# Reshaping a minibinder against a bacterial DUF2442 domain

The binder covered a surface of this bacterial DUF2442 domain-containing protein made of acidic strands, neighboring loops and both ends of the chain. The starting design, a 65-residue minibinder, met it with its own strands, loops and second helix.

Target sequence: MMLPRINGVRHLHDYVLHLIFANGEEADLDLAGRVRGRGGVFKPLEDIAFFAQVAVDPEAHTLVWPNGVDLDPDGLYSEATGTPLPIPTV

Starting binder sequence: MNIEGKTLEEYIRIFKELGFKVLKRVTGVYFLPSKPEFSFRVALDSPEAAKRAEIYLKMYLKSLQ

A model of the two together, with the target as the first chain:
Amino acid sequence: MMLPRINGVRHLHDYVLHLIFANGEEADLDLAGRVRGRGGVFKPLEDIAFFAQVAVDPEAHTLVWPNGVDLDPDGLYSEATGTPLPIPTV
Amino acid sequence: MNIEGKTLEEYIRIFKELGFKVLKRVTGVYFLPSKPEFSFRVALDSPEAAKRAEIYLKMYLKSLQ
């Protein structure tokens, strides 16, 4: 039912992150489409130096940035592996 | 019990009563069960957040049968 959470992250370049999932799988993911052009709390993430400060939230086990913005770990795993989401996105 | 058509805050209360830890973050709300089988997130800026929480609650309750 549920997809693996995120255990680790490393910034590679531009908007590309290396992710380590709880099941041990790893993937490089380009997040430009999730952060650019969204405005609001996402605006600081467009600056690569700020984007590079991503970390794993130790309680939610997903990506978080210093301003508190987070991303849905199911969406990240699904994009990385092609695994269908547990519930269709609305 | 009627579990349809509630607000997101009402679903948060229901999940807390079911023993979930609920974490509010800047762009999402995480629902974390005491056992890891049914953790999920809804986006705070989504007009469908309450509907998604409803769907997850139905799935969780069915899993208990």

All structures and outcomes here were predicted, with no affinity measurements behind them. Every mutation was made in the binder, and each step was compared with the best design so far.

## Step 1: L23I

Leu23, in the binder's first strand, rested against the target's Glu59 and Ala60. With L23I, predicted binding was essentially unchanged, and the mutation was not kept. Isoleucine reached only Glu59, suggesting that the Ala60 contact mattered little.

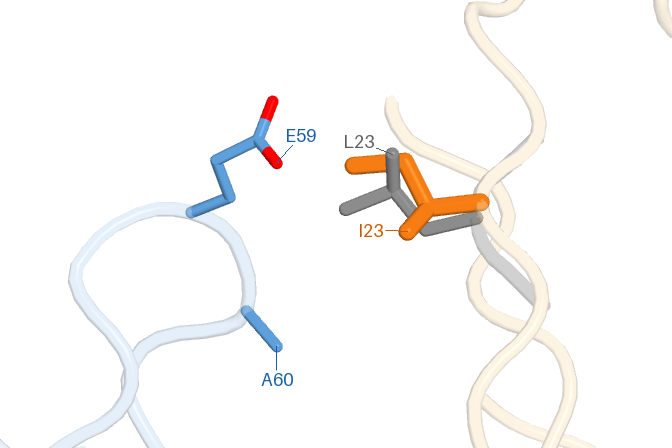
L23I beside target Glu59 and Ala60, with the old side chain gray, the new one orange and target residues blue. Throughout, dashed lines are the polar contacts of just the one model drawn; the text counts only contacts that most of the models share.

## Step 2: T27K, G28R, E37M

Binder Thr27 lay against target Phe42 and hydrogen-bonded to Asp70 through backbone and side chain. Gly28 grazed target Asp70, and Glu37 grazed Met2. The predicted effect of T27K, G28R and E37M was negative, and no reliable bound arrangement emerged. Long side chains may have disrupted the close fit around Asp70 despite their complementary charge, though no mutation was isolated.

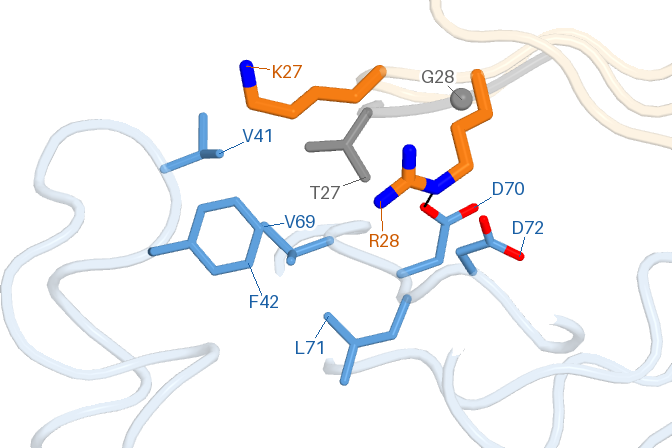
T27K and G28R near target Val41, Phe42 and Val69 through Asp72.

## Step 3: G28P

Gly28, in the binder's second strand, made only slight contact with target Asp70. The G28P variant was predicted to bind more weakly and could not be placed with confidence. Proline restricts the backbone and lacks an amide hydrogen, either of which could have disturbed this strand.

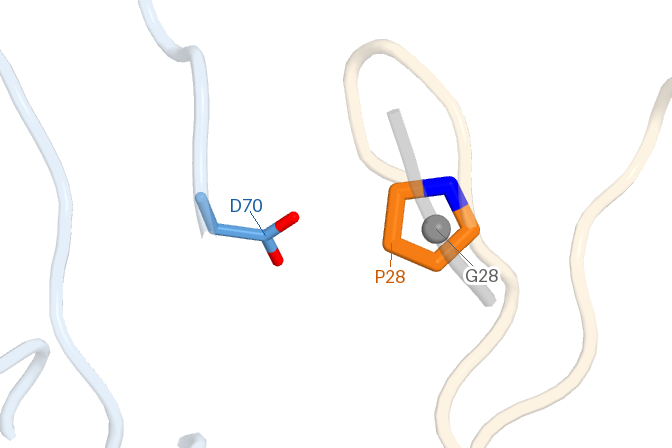
G28P near target Asp70.

## Step 4: S39L

Ser39, in the binder's third strand, brushed target Met2 and Arg5. S39L left predicted binding about the same and was set aside. Leucine settled against target Arg5 and Ala60, but binder Thr27 lost a backbone hydrogen bond to Asp70, perhaps offsetting the gain.

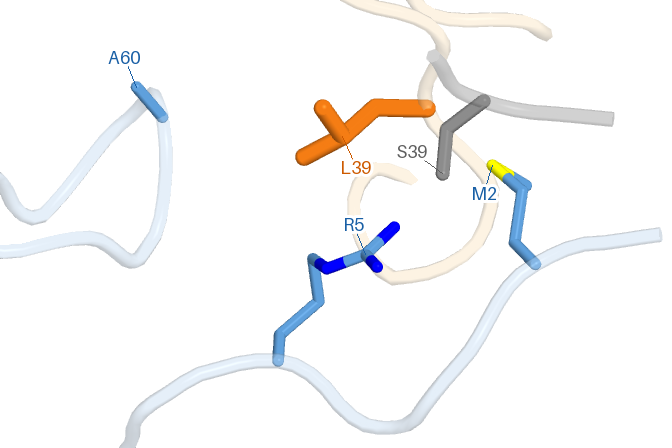
S39L with target Met2, Arg5 and Ala60.

## Step 5: F38I, Y56F, M59Q

Binder Phe38 touched target Met1, Tyr56 touched Ile87, and Met59 touched both. F38I, Y56F and M59Q together reduced predicted binding, leaving the binder's placement uncertain. Weaker hydrophobic cover over the target's chain ends was a plausible cause, but the individual effects could not be separated.

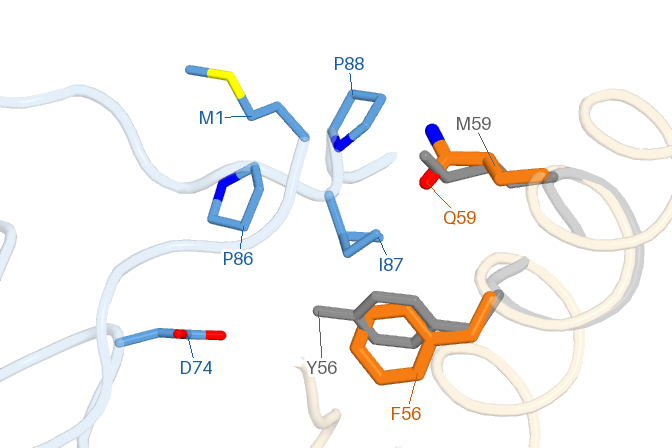
Y56F and M59Q with target Met1, Asp74, Pro86, Ile87 and Pro88.

## Step 6: K21N

Lys21, in the binder's first strand, formed a salt bridge with target Glu59. K21N had a roughly neutral predicted effect and was not adopted. Asparagine found no lasting partner, and binder Thr27 lost a backbone hydrogen bond to Asp70. The bridge seemed dispensable, perhaps because binder Arg25 also paired with Glu59.

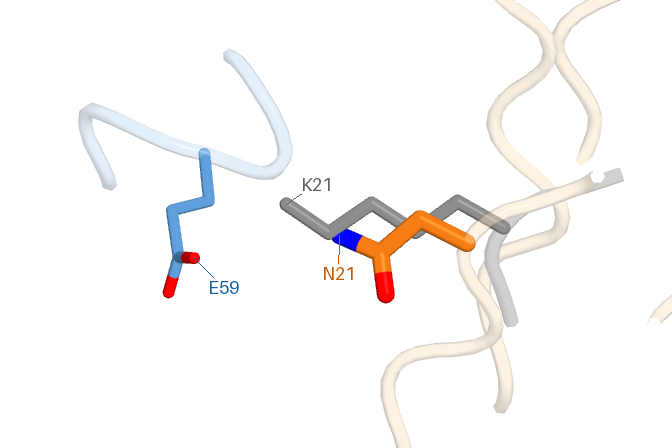
K21N beside target Glu59.

## Step 7: S39G

S39G removed the binder side chain that lightly touched target Met2 and Arg5. The variant was predicted to bind more tightly and became the best design so far. Glycine only skimmed target Met2, Leu3, Arg5 and Asp74, but binder Phe20 and Pro33 now met Met2, and Pro36 made a backbone hydrogen bond to Arg5. Extra room or flexibility probably let the target's N-terminus settle closer.

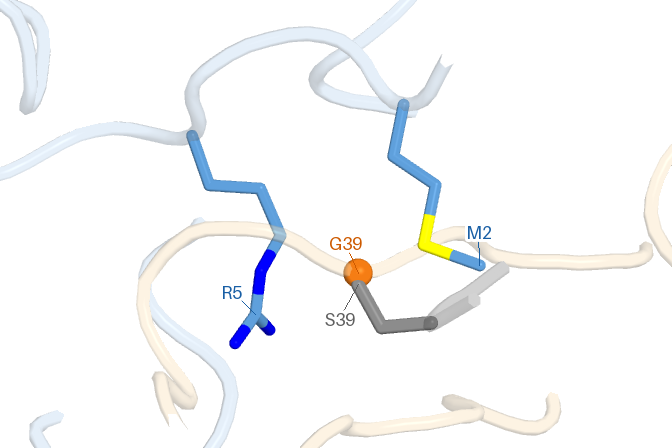
S39G with target Met2 and Arg5.

## Step 8: L32F

Leu32, in the binder's second strand, grazed target Arg5 and Glu59. Predicted binding was reduced by L32F, so the step was discarded. The ring added only a faint contact with target Ala60. Binder Asp45 gained a salt bridge to target Arg38, but Phe20 and Pro33 left Met2, and Thr27 lost a backbone bond to Asp70. Those losses apparently outweighed the gains.

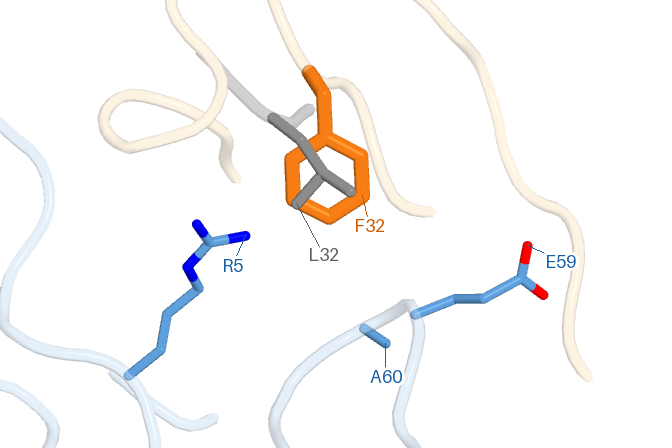
L32F with target Arg5, Glu59 and Ala60.

## Step 9: L32F, P33K, I55A

Binder Leu32 lay loosely by target Arg5 and Glu59, Pro33 touched Met2, and Ile55 touched Ile87 and Pro88. Combining L32F, P33K and I55A had a positive predicted effect, and all three were carried forward with S39G.

Phe32 now rested on target Met2, Lys33 had no steady partner, and Ala55 retained Ile87. Several contacts from step 7 vanished, but binder Glu37 and Phe38 engaged the target's first two methionines, including a bond between the Glu37 and Met1 backbones. Since L32F alone had been unfavorable, its effect probably depended on its companions. Losing proline may have freed the strand, though no variant isolated this.

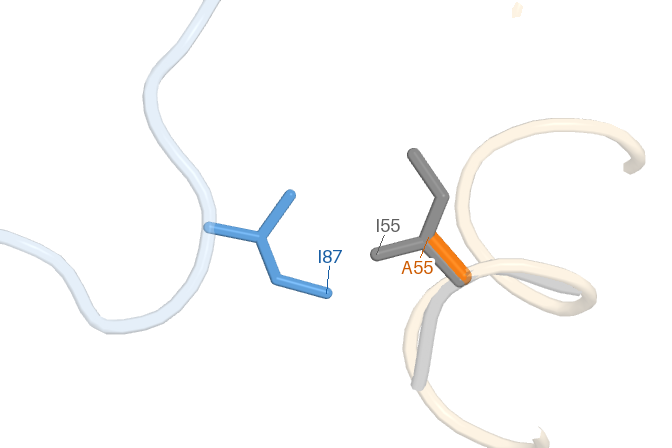
I55A near target Ile87, with the old binder laid onto the new pose.

## Step 10: R41G

Arg41, in the binder's third strand, formed a salt bridge with target Asp70 and lay against Leu71 and Asp72. R41G improved predicted binding and joined the best design so far.

Glycine merely brushed target Asp72 and Asp74. Binder Tyr30 lost contacts with Leu71 and Pro73, but Arg25 and Val26 closed onto target Val69 and Asp70, with Val26 adding a backbone hydrogen bond. The bulky arginine may have cost more in fit than its salt bridge supplied.

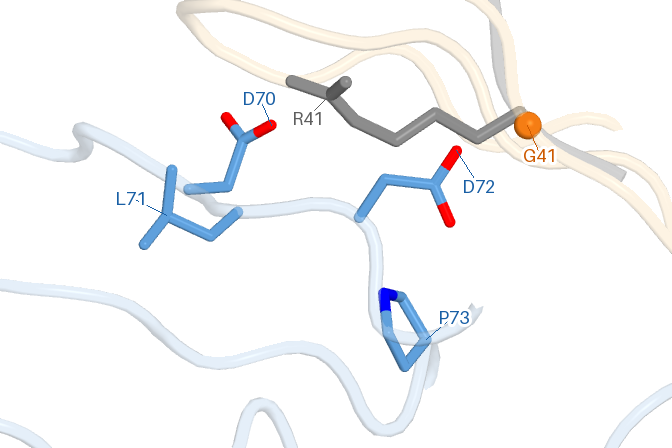
R41G with target Asp70, Leu71, Asp72 and Pro73.

## Step 11: R52D

Arg52, in the binder's second helix, leaned on target Ile87 and hydrogen-bonded to the backbone of Ile87 and Pro88. Predicted binding hardly moved with R52D, which was not retained. Aspartate kept the Ile87 contact without the hydrogen bonds, suggesting that they contributed little.

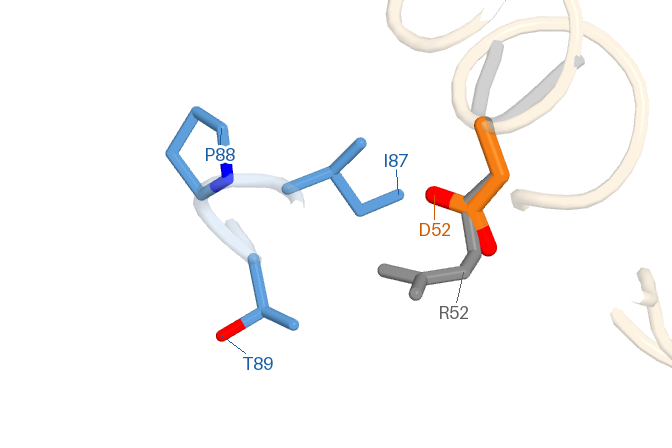
R52D with target Ile87, Pro88 and Thr89.

## Step 12: F32L, G39L, R52L

Binder Phe32 touched target Met2, Gly39 bonded to the Met1 backbone, and Arg52 held Ile87 and Pro88. With F32L, G39L and R52L, the design was predicted to bind much more weakly. Leu32 only grazed target Glu59 and Ala60, Leu39 met Arg5, and Leu52 met Thr89. Both backbone bonds to Met1 disappeared. Because position 52 had tolerated aspartate, disruption at the target's N-terminus seemed the likelier cause.

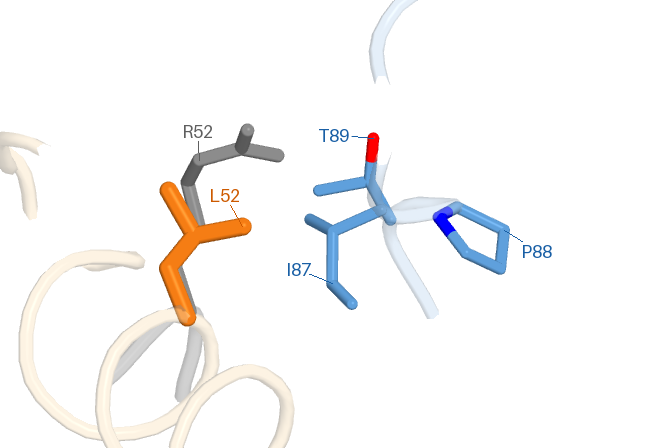
R52L with target Ile87, Pro88 and Thr89.

## Step 13: Y30W, A55E, Y56W

Binder Tyr30 lay across target Thr62, Asp70 and Asp72, hydrogen-bonding to Asp70 and the Asp72 backbone. Ala55 and Tyr56 touched target Ile87. The predicted effect of Y30W, A55E and Y56W was strongly negative.

Trp30 kept a bond to Asp70 but shifted toward Leu71 and Pro73. Glu55 only skimmed Ile87 and Pro88, while Trp56 covered Pro86 and Ile87. Backbone bonds from binder Gly28 to Asp70, and from Phe31 and Phe40 to Arg5, were lost. Added bulk may have displaced the strands, though blame could not be assigned to one mutation.

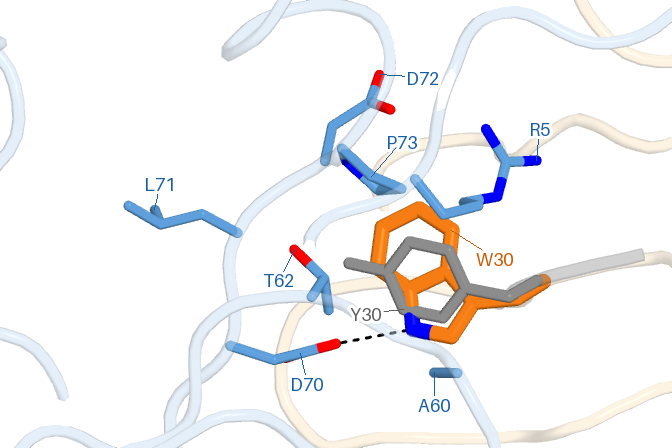
Y30W with target Arg5, Ala60, Thr62 and Asp70 through Pro73.

## Step 14: F40Q

Phe40, in the binder's third strand, hydrogen-bonded to target Arg5 through its backbone. F40Q sharply reduced predicted binding. Glutamine kept that bond, and a few contacts appeared elsewhere, but binder Phe32 and Glu37 released target Met2, and Glu37 lost its bond to Met1. The ring may have supported the binder's own structure, indirectly positioning these residues.

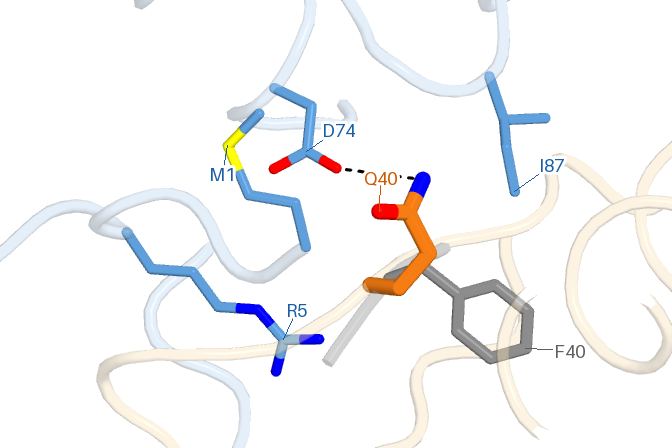
F40Q with target Met1, Arg5, Asp74 and Ile87.

## Step 15: L23Q, R25Q, Y30V

Binder Leu23 touched target Glu59 and Ala60, Arg25 formed salt bridges with Asp57 and Glu59, and Tyr30 spanned Thr62, Asp70 and Asp72. L23Q, R25Q and Y30V gave far weaker predicted binding, with no dependable model of the complex. Removing charge pairing and aromatic contact together probably left the acidic surface poorly matched.

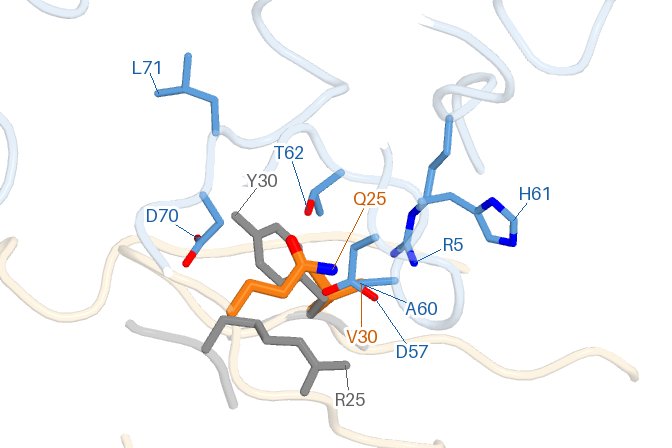
Y30V and R25Q, with the variant laid onto the earlier pose, near target Arg5, Asp57, Thr62 and Asp70.

## Step 16: Y30D, R52Y, Y56M

Binder Tyr30 bonded to target Asp70 and Asp72, while Arg52 and Tyr56 flanked Ile87. Predicted binding fell steeply with Y30D, R52Y and Y56M.

The binder shifted. Asp30 paired with target Arg5 but sat near the like-charged Asp72. Tyr52 touched Ile87 and bonded to Asp74, and Met56 met Pro86. Binder Arg25 traded Asp57 and Glu59 for Asp70, ending up close to the positive Arg5. Placing an acid among acids may have driven the shift, although Y30D was not tested alone.

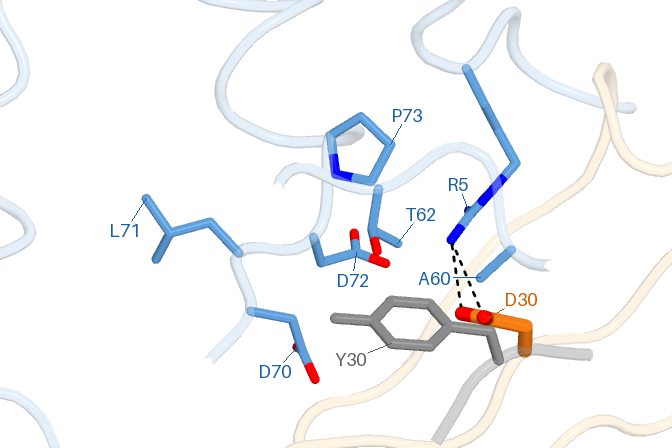
Y30D with target Arg5, Ala60, Thr62 and Asp70 through Pro73.

## Step 17: R25V

Arg25, in a binder loop, bridged target Asp57 and Glu59 and rested against Asp70. The R25V variant was predicted to bind far more weakly, and its position on the target was unresolved. Valine offered neither the reach nor the charge to pair with these acids, which likely explained the loss and supported the reading of step 15.

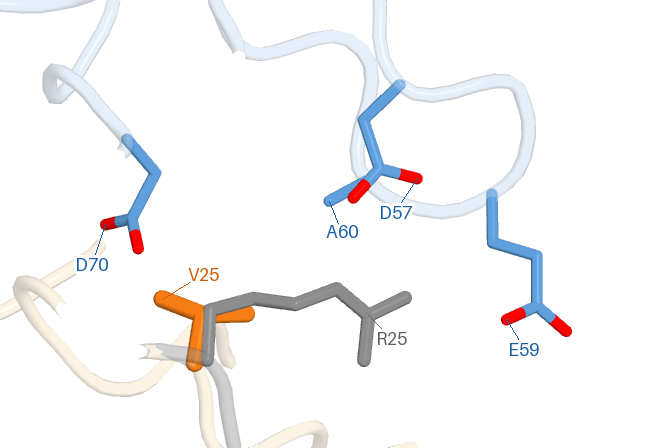
R25V, with the variant laid onto the earlier pose, near target Asp57, Glu59, Ala60 and Asp70.

## What the predictions favor

The best design overall came from step 10 and carried L32F, P33K, S39G, R41G and I55A. It was predicted to bind far more tightly than the starting design, with a confidently modelled interface.

Final binder sequence: MNIEGKTLEEYIRIFKELGFKVLKRVTGVYFFKSKPEFGFGVALDSPEAAKRAEAYLKMYLKSLQ

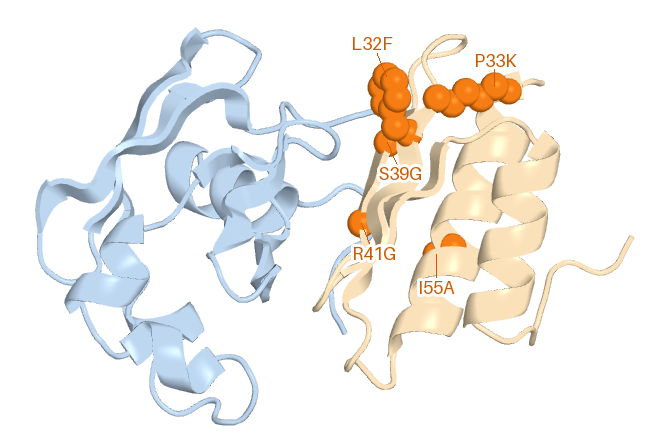
The final complex, with the target pale blue, the binder pale orange and side chains that differ from the start as orange spheres.

The predictions favor a long, positive side chain at binder position 25, facing target Asp57 and Glu59. They also favor a close fit of binder Val26, Thr27 and Gly28 against target Asp70, with Tyr30 supplying a ring and hydrogen bonds. Every replacement of Tyr30 fared badly, although always alongside other mutations.

Glycine is preferred at binder positions 39 and 41, apparently allowing backbones to approach. Phe40 is worth keeping, and Phe32 suits target Met2 in the setting of Lys33 and Ala55. The binder's second helix offers mostly hydrophobic cover to target Ile87, while positions 21, 23 and 52 each tolerate a substitution.

The changes to avoid are removing the charge at 25, putting proline at 28 or glutamine at 40, and probably adding bulk or negative charge beside the target's Asp70 and Asp72.